The target was a DUF1289 domain-containing protein from Pseudomonas.

Target sequence: MNRIKTPCIGLCSTVYGDAVCRGCKRYDDEIIAWNGYDEARKGAVMQRLDGWLAQAMRDRCEVVDVERLLAGAKVLGVHGGSRAFVHHCAYEVIRRGARVITALEDYGIRLLPAVASLPLDELRDLLDQAVFQMAVQASTA

Starting nanobody, numbered sequentially along the chain: QVQLQESGGGLVQPGGSLRLSCAASGTFASLDYMGWYRQAPGKERELVASIYGSGRLYYAESVEGRFTISRDNVKNTLYLQMNSLKPEDTAMYYCRDLVFNSWGQGTQVTVSS

A model of the two together, with the target as the first chain:
Amino acid sequence: MNRIKTPCIGLCSTVYGDAVCRGCKRYDDEIIAWNGYDEARKGAVMQRLDGWLAQAMRDRCEVVDVERLLAGAKVLGVHGGSRAFVHHCAYEVIRRGARVITALEDYGIRLLPAVASLPLDELRDLLDQAVFQMAVQASTA
Amino acid sequence: QVQLQESGGGLVQPGGSLRLSCAASGTFASLDYMGWYRQAPGKERELVASIYGSGRLYYAESVEGRFTISRDNVKNTLYLQMNSLKPEDTAMYYCRDLVFNSWGQGTQVTVSS
Repeated sequence: MNRIKTPCIGLCSTVYGDAVCRGCKRYDDEIIAWNGYDEARKGAVMQRLDGWLAQAMRDRCEVVDVERLLAGAKVLGVHGGSRAFVHHCAYEVIRRGARVITALEDYGIRLLPAVASLPLDELRDLLDQAVFQMAVQASTA
Repeated sequence: QVQLQESGGGLVQPGGSLRLSCAASGTFASLDYMGWYRQAPGKERELVASIYGSGRLYYAESVEGRFTISRDNVKNTLYLQMNSLKPEDTAMYYCRDLVFNSWGQGTQVTVSS
């Protein structure tokens, strides 16, 4: 019943020859073949995407209070938050809350020094760029 | 990956000036998200100055008004102009690419009378 949904957000840059979609971060061949993948193969792609996101988050912040994170995520309308996926939840809190959050520590998130002075919208864009570059580097390996 | 190489460190008297350079190379170097850090003996590495994609700048309180971060996208080089140097500024200085989370090897700055 829990089929993996496409991560496509409608910004399909691979149609113009990019090896990695700027939006969903999948490889071009994965996008083309997606509807033919079984659930295990879709799962492997999603696990890779989540891994890159988790790494980008761990490099830049800590989740110091999971209960505050989950509670704050709920207030912001982030669905699917769980203790197993705290980095994804933290990312969604930042993404959804960039314009309204005044103190990330109220959401159980502490920024590492390199990014602590960034407005959250710039942090969101930095995180997106970091994940994209991980995908690009992997696509050329 | 991005490779970073700092230069411009040295020995200088209090009140003097130095300009550090960080040359970036590699598959895609972009200086959109960059920082300078320093580590004094016995201390943790600390952020000194950073520059972000919007052009926004950050300076640690201890260096504000004395240090200036800048970049030259044609030369792929990040700079740190350090004026009115104090003995407390003595440290190994590192540049960092915040997108790739890459560090340079460091350049020593020593301010001594």

Nothing here was measured, so every structure and binding outcome is a computed prediction.

R56Y was predicted to weaken binding to the target. In the starting design, the nanobody's R56, in CDR2, lay against P119 in a target loop. With tyrosine there, the complex could not be modelled reliably, so there were no new contacts to compare. Tyrosine often sits well on proline, but here a stiff, neutral ring was apparently a poor substitute for a flexible, charged chain. The starting design remained the current lead.

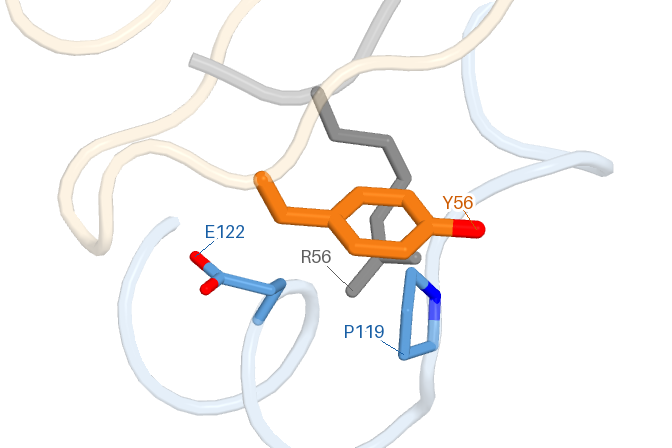
R56Y near the target's P119 and E122, with the old side chain in gray, the new one in orange and target residues in blue. These views use one predicted model apiece and draw its polar contacts as dashes; only those that persist from model to model count as bonds in the text.

Following N101G, the nanobody was expected to bind more weakly. Its N101, in CDR3, had only grazed the target's D59, yet the glycine version had no dependable binding mode. So faint a contact hardly explained the loss. Glycine frees up the backbone, and one possibility is that it loosened the neighbouring CDR3 residues that held the target. The change was dropped.

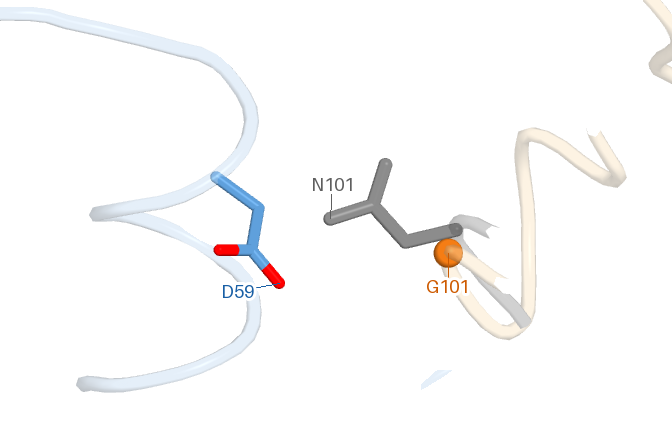
N101G shown with the target's D59.

For S54Q, the binding outlook was likely neutral. The CDR2 serine had formed a hydrogen bond with E122, on a target helix. The longer glutamine simply rested against that glutamate, while the nanobody's R56 picked up a salt bridge to it. One polar interaction may have compensated for the other, and the current lead stayed as it was.

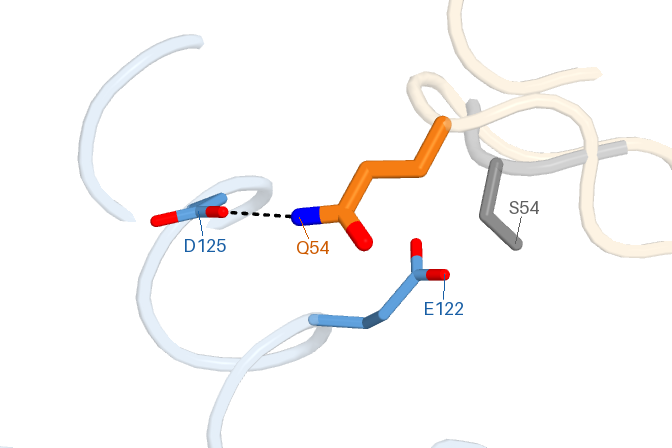
S54Q with E122 and D125 of the target.

Y33Q weakened predicted binding. The nanobody's Y33, in CDR1, had leaned on the target's L126, and the glutamine variant could not be placed on the target with confidence. An exposed leucine suits a broad aromatic face, which shields it from water. A narrower, polar amide probably did that job less well, and the tyrosine was kept.

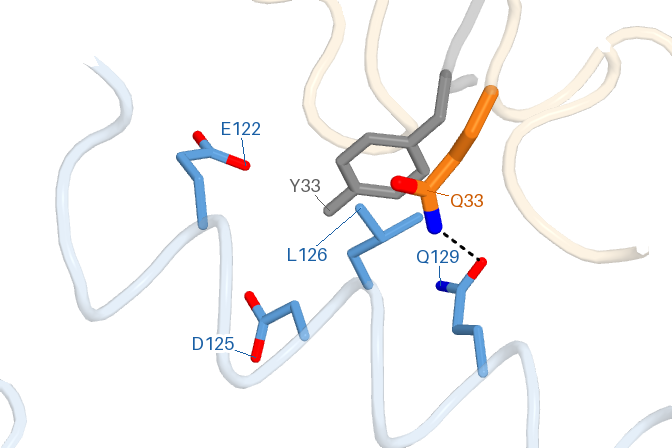
Y33Q among target residues E122, D125, L126 and Q129.

After Y52S, the nanobody was predicted to bind more strongly. The CDR2 tyrosine had covered the target's L118 and hydrogen-bonded to the backbone of A114. Serine gave up both contacts and made a hydrogen bond to the target's E122 instead. The nanobody's Y33 took over the contact with L118 and also bonded to the E122 backbone, although V99 in CDR3 lost touch with the target's Q133.

My reading is that removing one large ring let another settle in more fully, while the small hydroxyl suited the nearby carboxylate. A residue with good contacts of its own can still be in a neighbour's way. This candidate became the current lead.

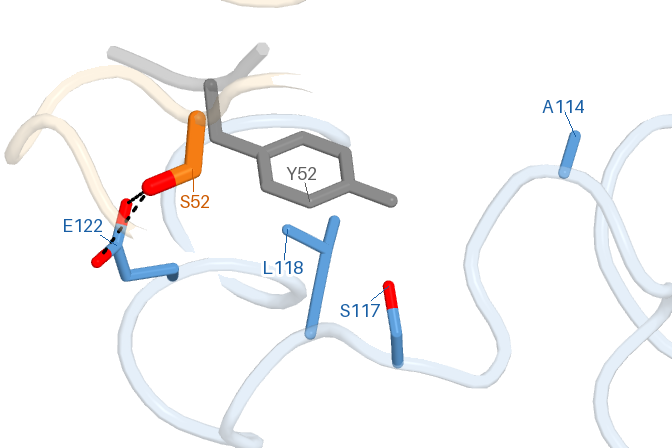
Y52S alongside the target's A114, S117, L118 and E122.

The outlook for binding with V99I was likely neutral. Valine at this CDR3 position made a backbone hydrogen bond to the target's R60 and nestled against L126 and Q129, and isoleucine did exactly the same. Both are hydrophobic and branch close to the backbone, so the extra carbon seemed to fit without finding anything useful to do. The current lead kept its valine.

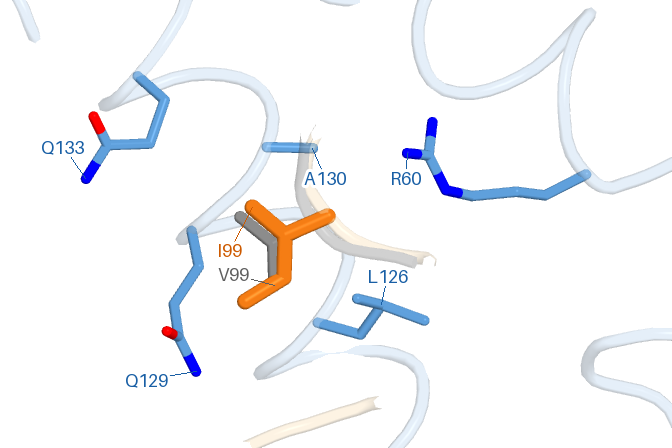
V99I surrounded by R60, L126, Q129, A130 and Q133 of the target.

G53R was predicted to strengthen binding by a wide margin. The CDR2 glycine had offered only a backbone hydrogen bond to the target's E122, whereas arginine reached D125 and formed a salt bridge. Elsewhere, the nanobody's V99 slipped off the target's L126.

E122 and D125 lie about a turn apart on the same helix, making an acidic patch. A long, positive side chain is a natural partner for such a surface, and the new charge pair was the likeliest source of the gain. The current lead now carried Y52S+G53R.

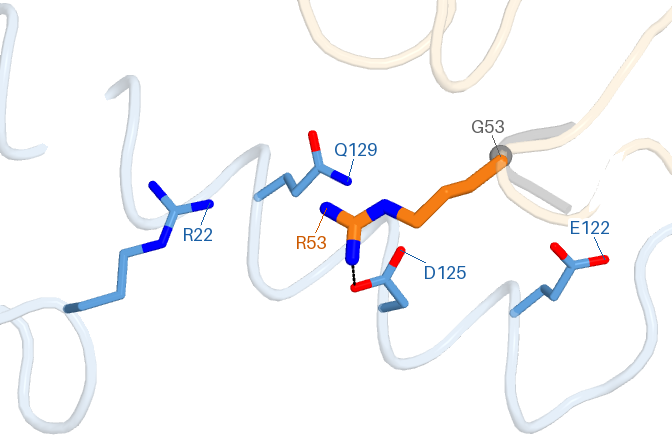
G53R with target residues R22, E122, D125 and Q129.

Following N101D, modelled binding was much weaker. The nanobody's asparagine had just brushed the target's D59 and R60, and aspartate formed a salt bridge with R60. The nanobody's L98 and V99 also came into contact with the target's L126. However, V99 lost its backbone hydrogen bond to R60, and the nanobody's R96 ended up close to that same target arginine, positive charge against positive charge.

The new salt bridge may therefore have cost more than it returned by disturbing how CDR3 met R60. Together with the glycine result, this suggested that the asparagine helped maintain the loop's arrangement despite touching so little. It stayed in the current lead.

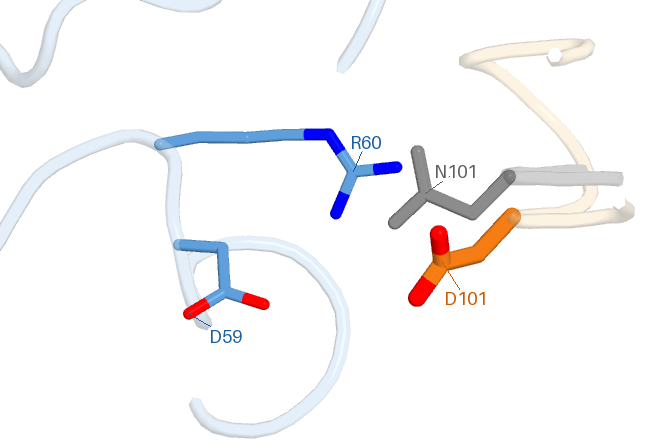
N101D next to the target's D59 and R60.

F100T had a likely positive binding outlook. Phenylalanine in CDR3 had rested on the target's Q133, and threonine kept that contact, while the nanobody's F28 lost its own contact with Q133. Those differences did not account for the improvement. Possibly a small, polar residue was more comfortable beside a glutamine than a large hydrophobic ring had been. The change was adopted, making the current lead Y52S+G53R+F100T.

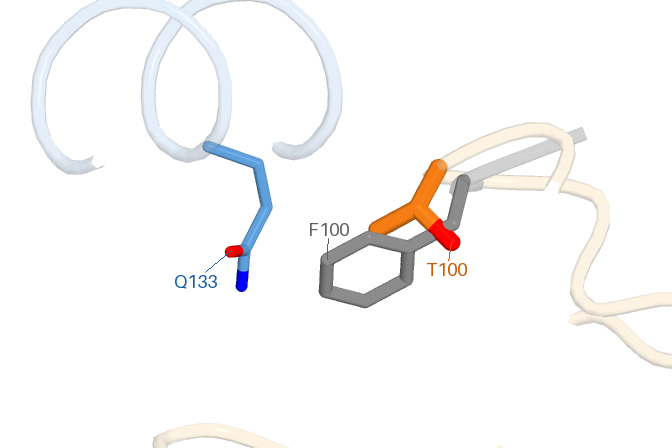
F100T beside Q133 of the target.

Y33M sharply weakened predicted binding. By this point the nanobody's Y33 lay against the target's L118, E122, D125 and L126, with hydrogen bonds to D125 and the backbone of E122. Methionine yielded no trustworthy model of the complex. It is hydrophobic enough for the leucines, but has neither a flat ring nor a hydroxyl. Since polar glutamine had also fared worse, the site seemed to need both kinds of chemistry in one side chain. The change was discarded.

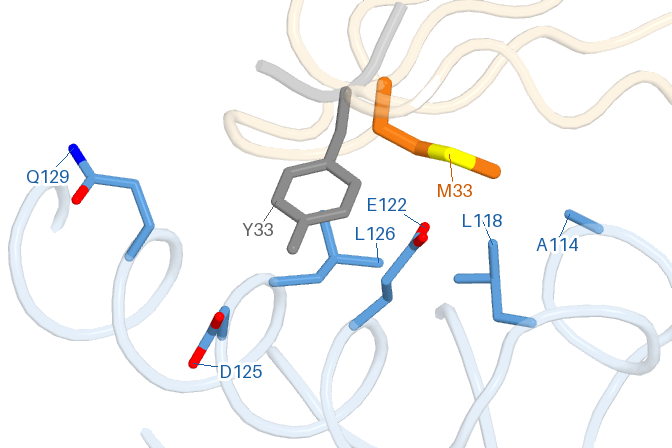
Y33M amid the target's A114, L118, E122, D125, L126 and Q129.

With S50L in place, the nanobody was expected to bind far more weakly. The CDR2 serine had made only glancing contact with the target's S117, and leucine did little more with A114 and L118. The larger differences were elsewhere. The nanobody's F28 moved from the target's F132 to Q137, its D32 lost a hydrogen bond to Q129, and its S54 lost a backbone hydrogen bond to E122.

There were gains too, a hydrogen bond from the nanobody's Y33 to E122 and a salt bridge from its R56 to the target's D121. Such scattered shifts suggested that the added bulk had nudged the whole nanobody into a poorer fit. The current lead retained serine.

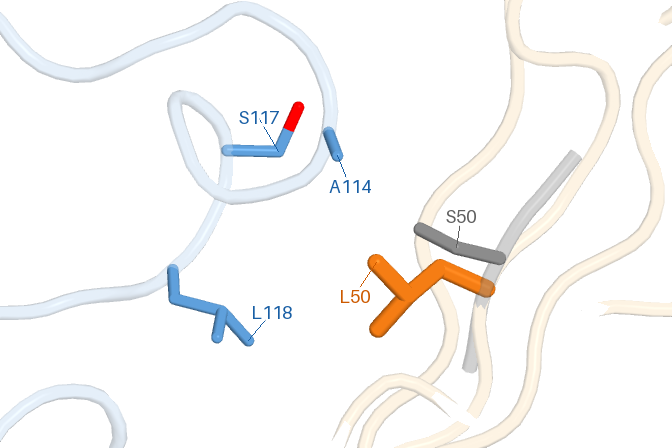
S50L with A114, S117 and L118 of the target.

For Y33H, the binding outlook was likely negative. Of the tyrosine's contacts with the target's L118, E122, D125 and L126, histidine preserved only the one with L126, and both hydrogen bonds disappeared. The nanobody's D32 also let go of the target's Q129. New hydrogen bonds from the nanobody's Q1 and N101, to the target's Q137 and D59 respectively, evidently did not make up the difference.

Histidine has a ring and polar atoms, but was probably too short to span the site. All three replacements pointed to tyrosine's combination of reach, aromatic surface and hydroxyl, and it stayed.

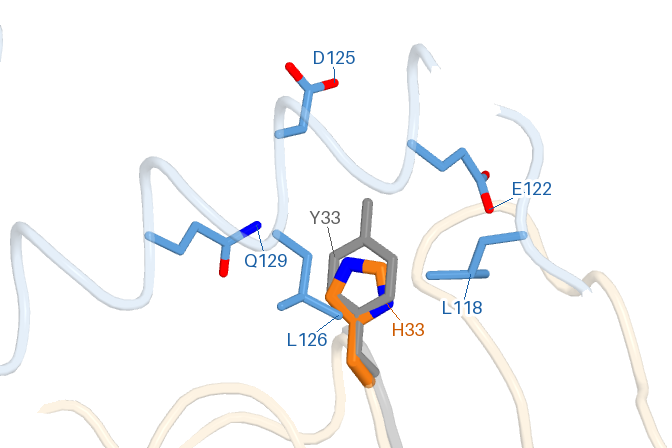
Y33H with target residues L118, E122, D125, L126 and Q129.

L98R was predicted to weaken binding severely. The CDR3 leucine had hydrogen-bonded to the target's R60 through its backbone, and no reliable complex emerged with arginine. Arginine could in principle make the same backbone bond, so that contact alone did not explain the result. A longer, charged side chain may have been hard to accommodate, or unwelcome on a loop that met a target arginine. It was not carried forward.

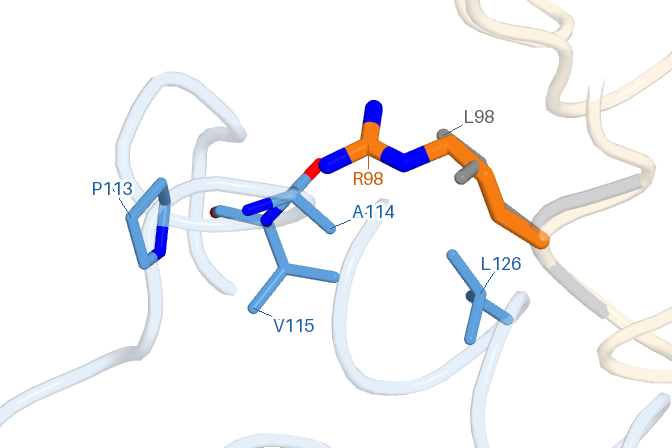
L98R laid onto the earlier design's pose, with the target's P113, A114, V115 and L126.

Following F28W, the nanobody was expected to bind about as strongly as before. The CDR1 phenylalanine had sat against F132 and V136, a hydrophobic patch farther along the target helix. Tryptophan kept V136, lost F132 and gained a backbone hydrogen bond to the target's Q133. The site apparently had room for a larger ring but did not reward it, so the current lead was unchanged.

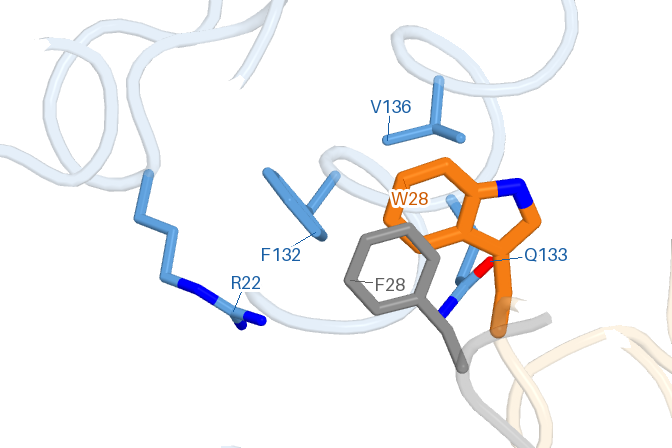
F28W near the target's R22, F132, Q133 and V136.

V99T came with a likely negative binding outlook. Both residues made the backbone hydrogen bond from CDR3 to the target's R60, and both touched Q129 and A130, so the contacts did not explain the drop. Threonine is nearly valine's shape, with a hydroxyl replacing a methyl, and it may have given up water there without finding a new partner. That would fit the earlier tolerance of nonpolar isoleucine. Valine was retained.

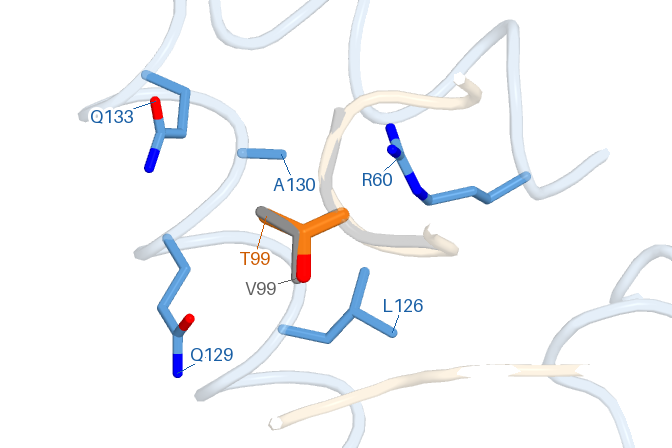
V99T with R60, L126, Q129, A130 and Q133 of the target.

S54I weakened binding in the predictions. In the current lead, the CDR2 serine held the target's E122 through both backbone and side-chain hydrogen bonds. Isoleucine made neither and merely pressed against the glutamate, though the nanobody's R56 gained a salt bridge to it.

Glutamine had made a similar trade without penalty, but it was polar and had been tried on the starting design, where the serine had less to lose. A hydrophobic group beside a carboxylate was plausibly harder to tolerate, and the change was dropped.

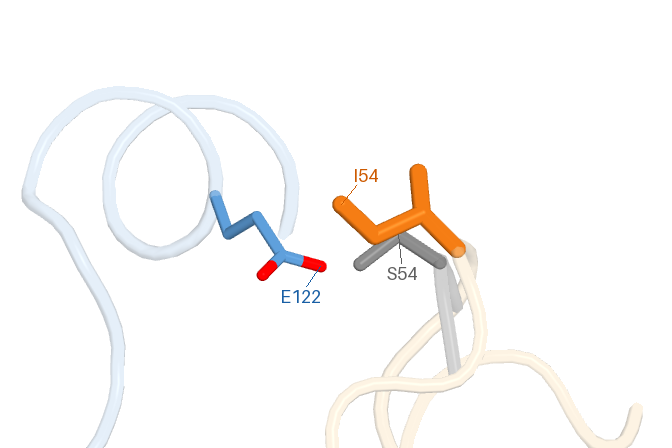
S54I beside the target's E122.

After R53W, predicted binding was weaker. The nanobody's arginine had formed a salt bridge with the target's D125, while tryptophan only skimmed E122. Since arginine outperformed both tiny glycine and bulky tryptophan, its advantage probably came from delivering a positive charge to the acidic patch rather than from filling space. The current lead kept R53.

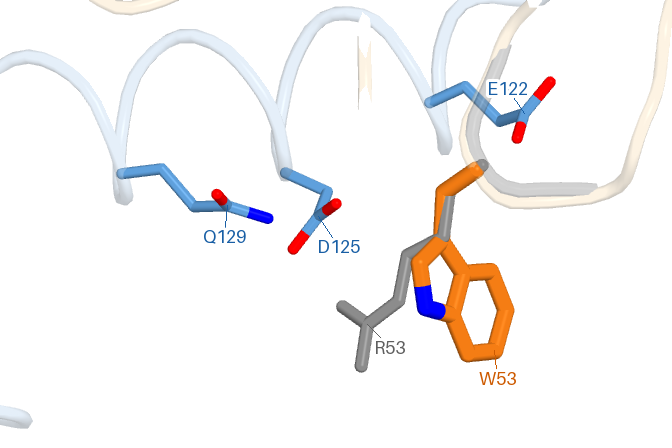
R53W with target residues E122, D125 and Q129.

For F28L, the binding outlook was likely neutral. Leucine in CDR1 lost the phenylalanine's contact with the target's F132 but stayed on V136, and it both touched Q133 and made a backbone hydrogen bond to it. Taken with the tryptophan result, this suggested that hydrophobic side chains of several sizes could serve here, with no need for a ring. The phenylalanine remained.

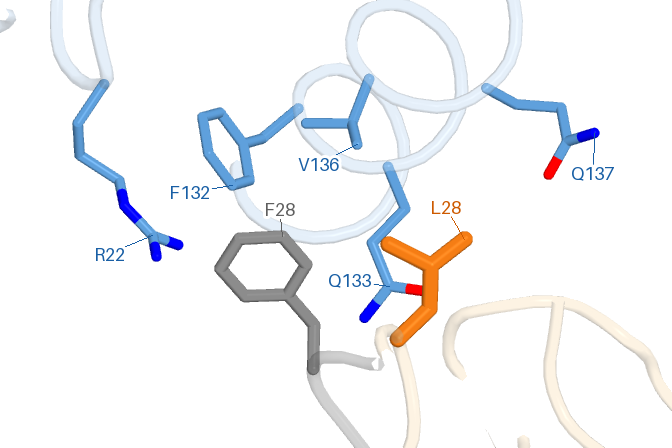
F28L among the target's R22, F132, Q133, V136 and Q137.

The best design overall was Y52S+G53R+F100T. It was predicted to bind far better than the starting nanobody, and its interface was modelled with confidence.

Final sequence: QVQLQESGGGLVQPGGSLRLSCAASGTFASLDYMGWYRQAPGKERELVASISRSGRLYYAESVEGRFTISRDNVKNTLYLQMNSLKPEDTAMYYCRDLVTNSWGQGTQVTVSS

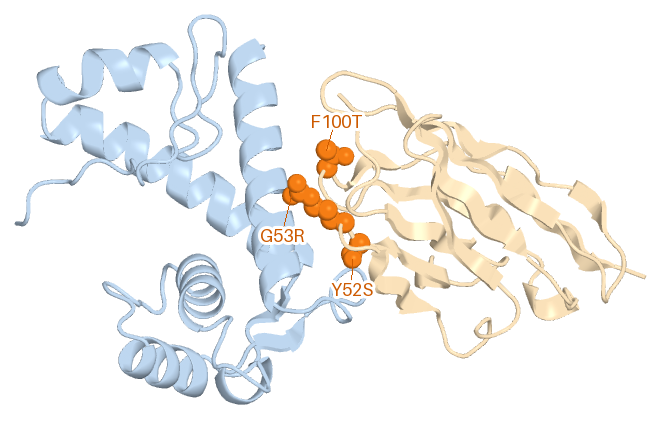
The whole final complex, with the target in pale blue, the nanobody in pale orange and the side chains that differ from the start as orange spheres.

The predictions favored a binder built around the target's acidic E122 and D125 and the neighbouring L118 and L126. On the nanobody, that meant tyrosine at 33 to span both kinds of surface, arginine at 53 to pair with D125, and small hydroxyl side chains at 52 and 54 to bond with E122. Around that core, the nanobody's D32 bonded to the target's Q129, and its R56 and Y58 met the loop containing S117 and P119. Position 28 accepted a range of hydrophobic residues against the target's V136.

In CDR3, the models favored keeping the backbone hydrogen bonds from L98 and V99 to the target's R60, with valine or isoleucine at 99, threonine rather than phenylalanine at 100, and asparagine at 101. They disfavored replacing the nanobody's Y33, adding bulk at 50, putting large rings at 52, 53 or 56, and placing a hydrophobic residue at 54 or a polar one at 99. New charge helped where it faced the acidic patch, but arginine at 98 and aspartate at 101 were both predicted to be very costly, even though the aspartate formed a salt bridge.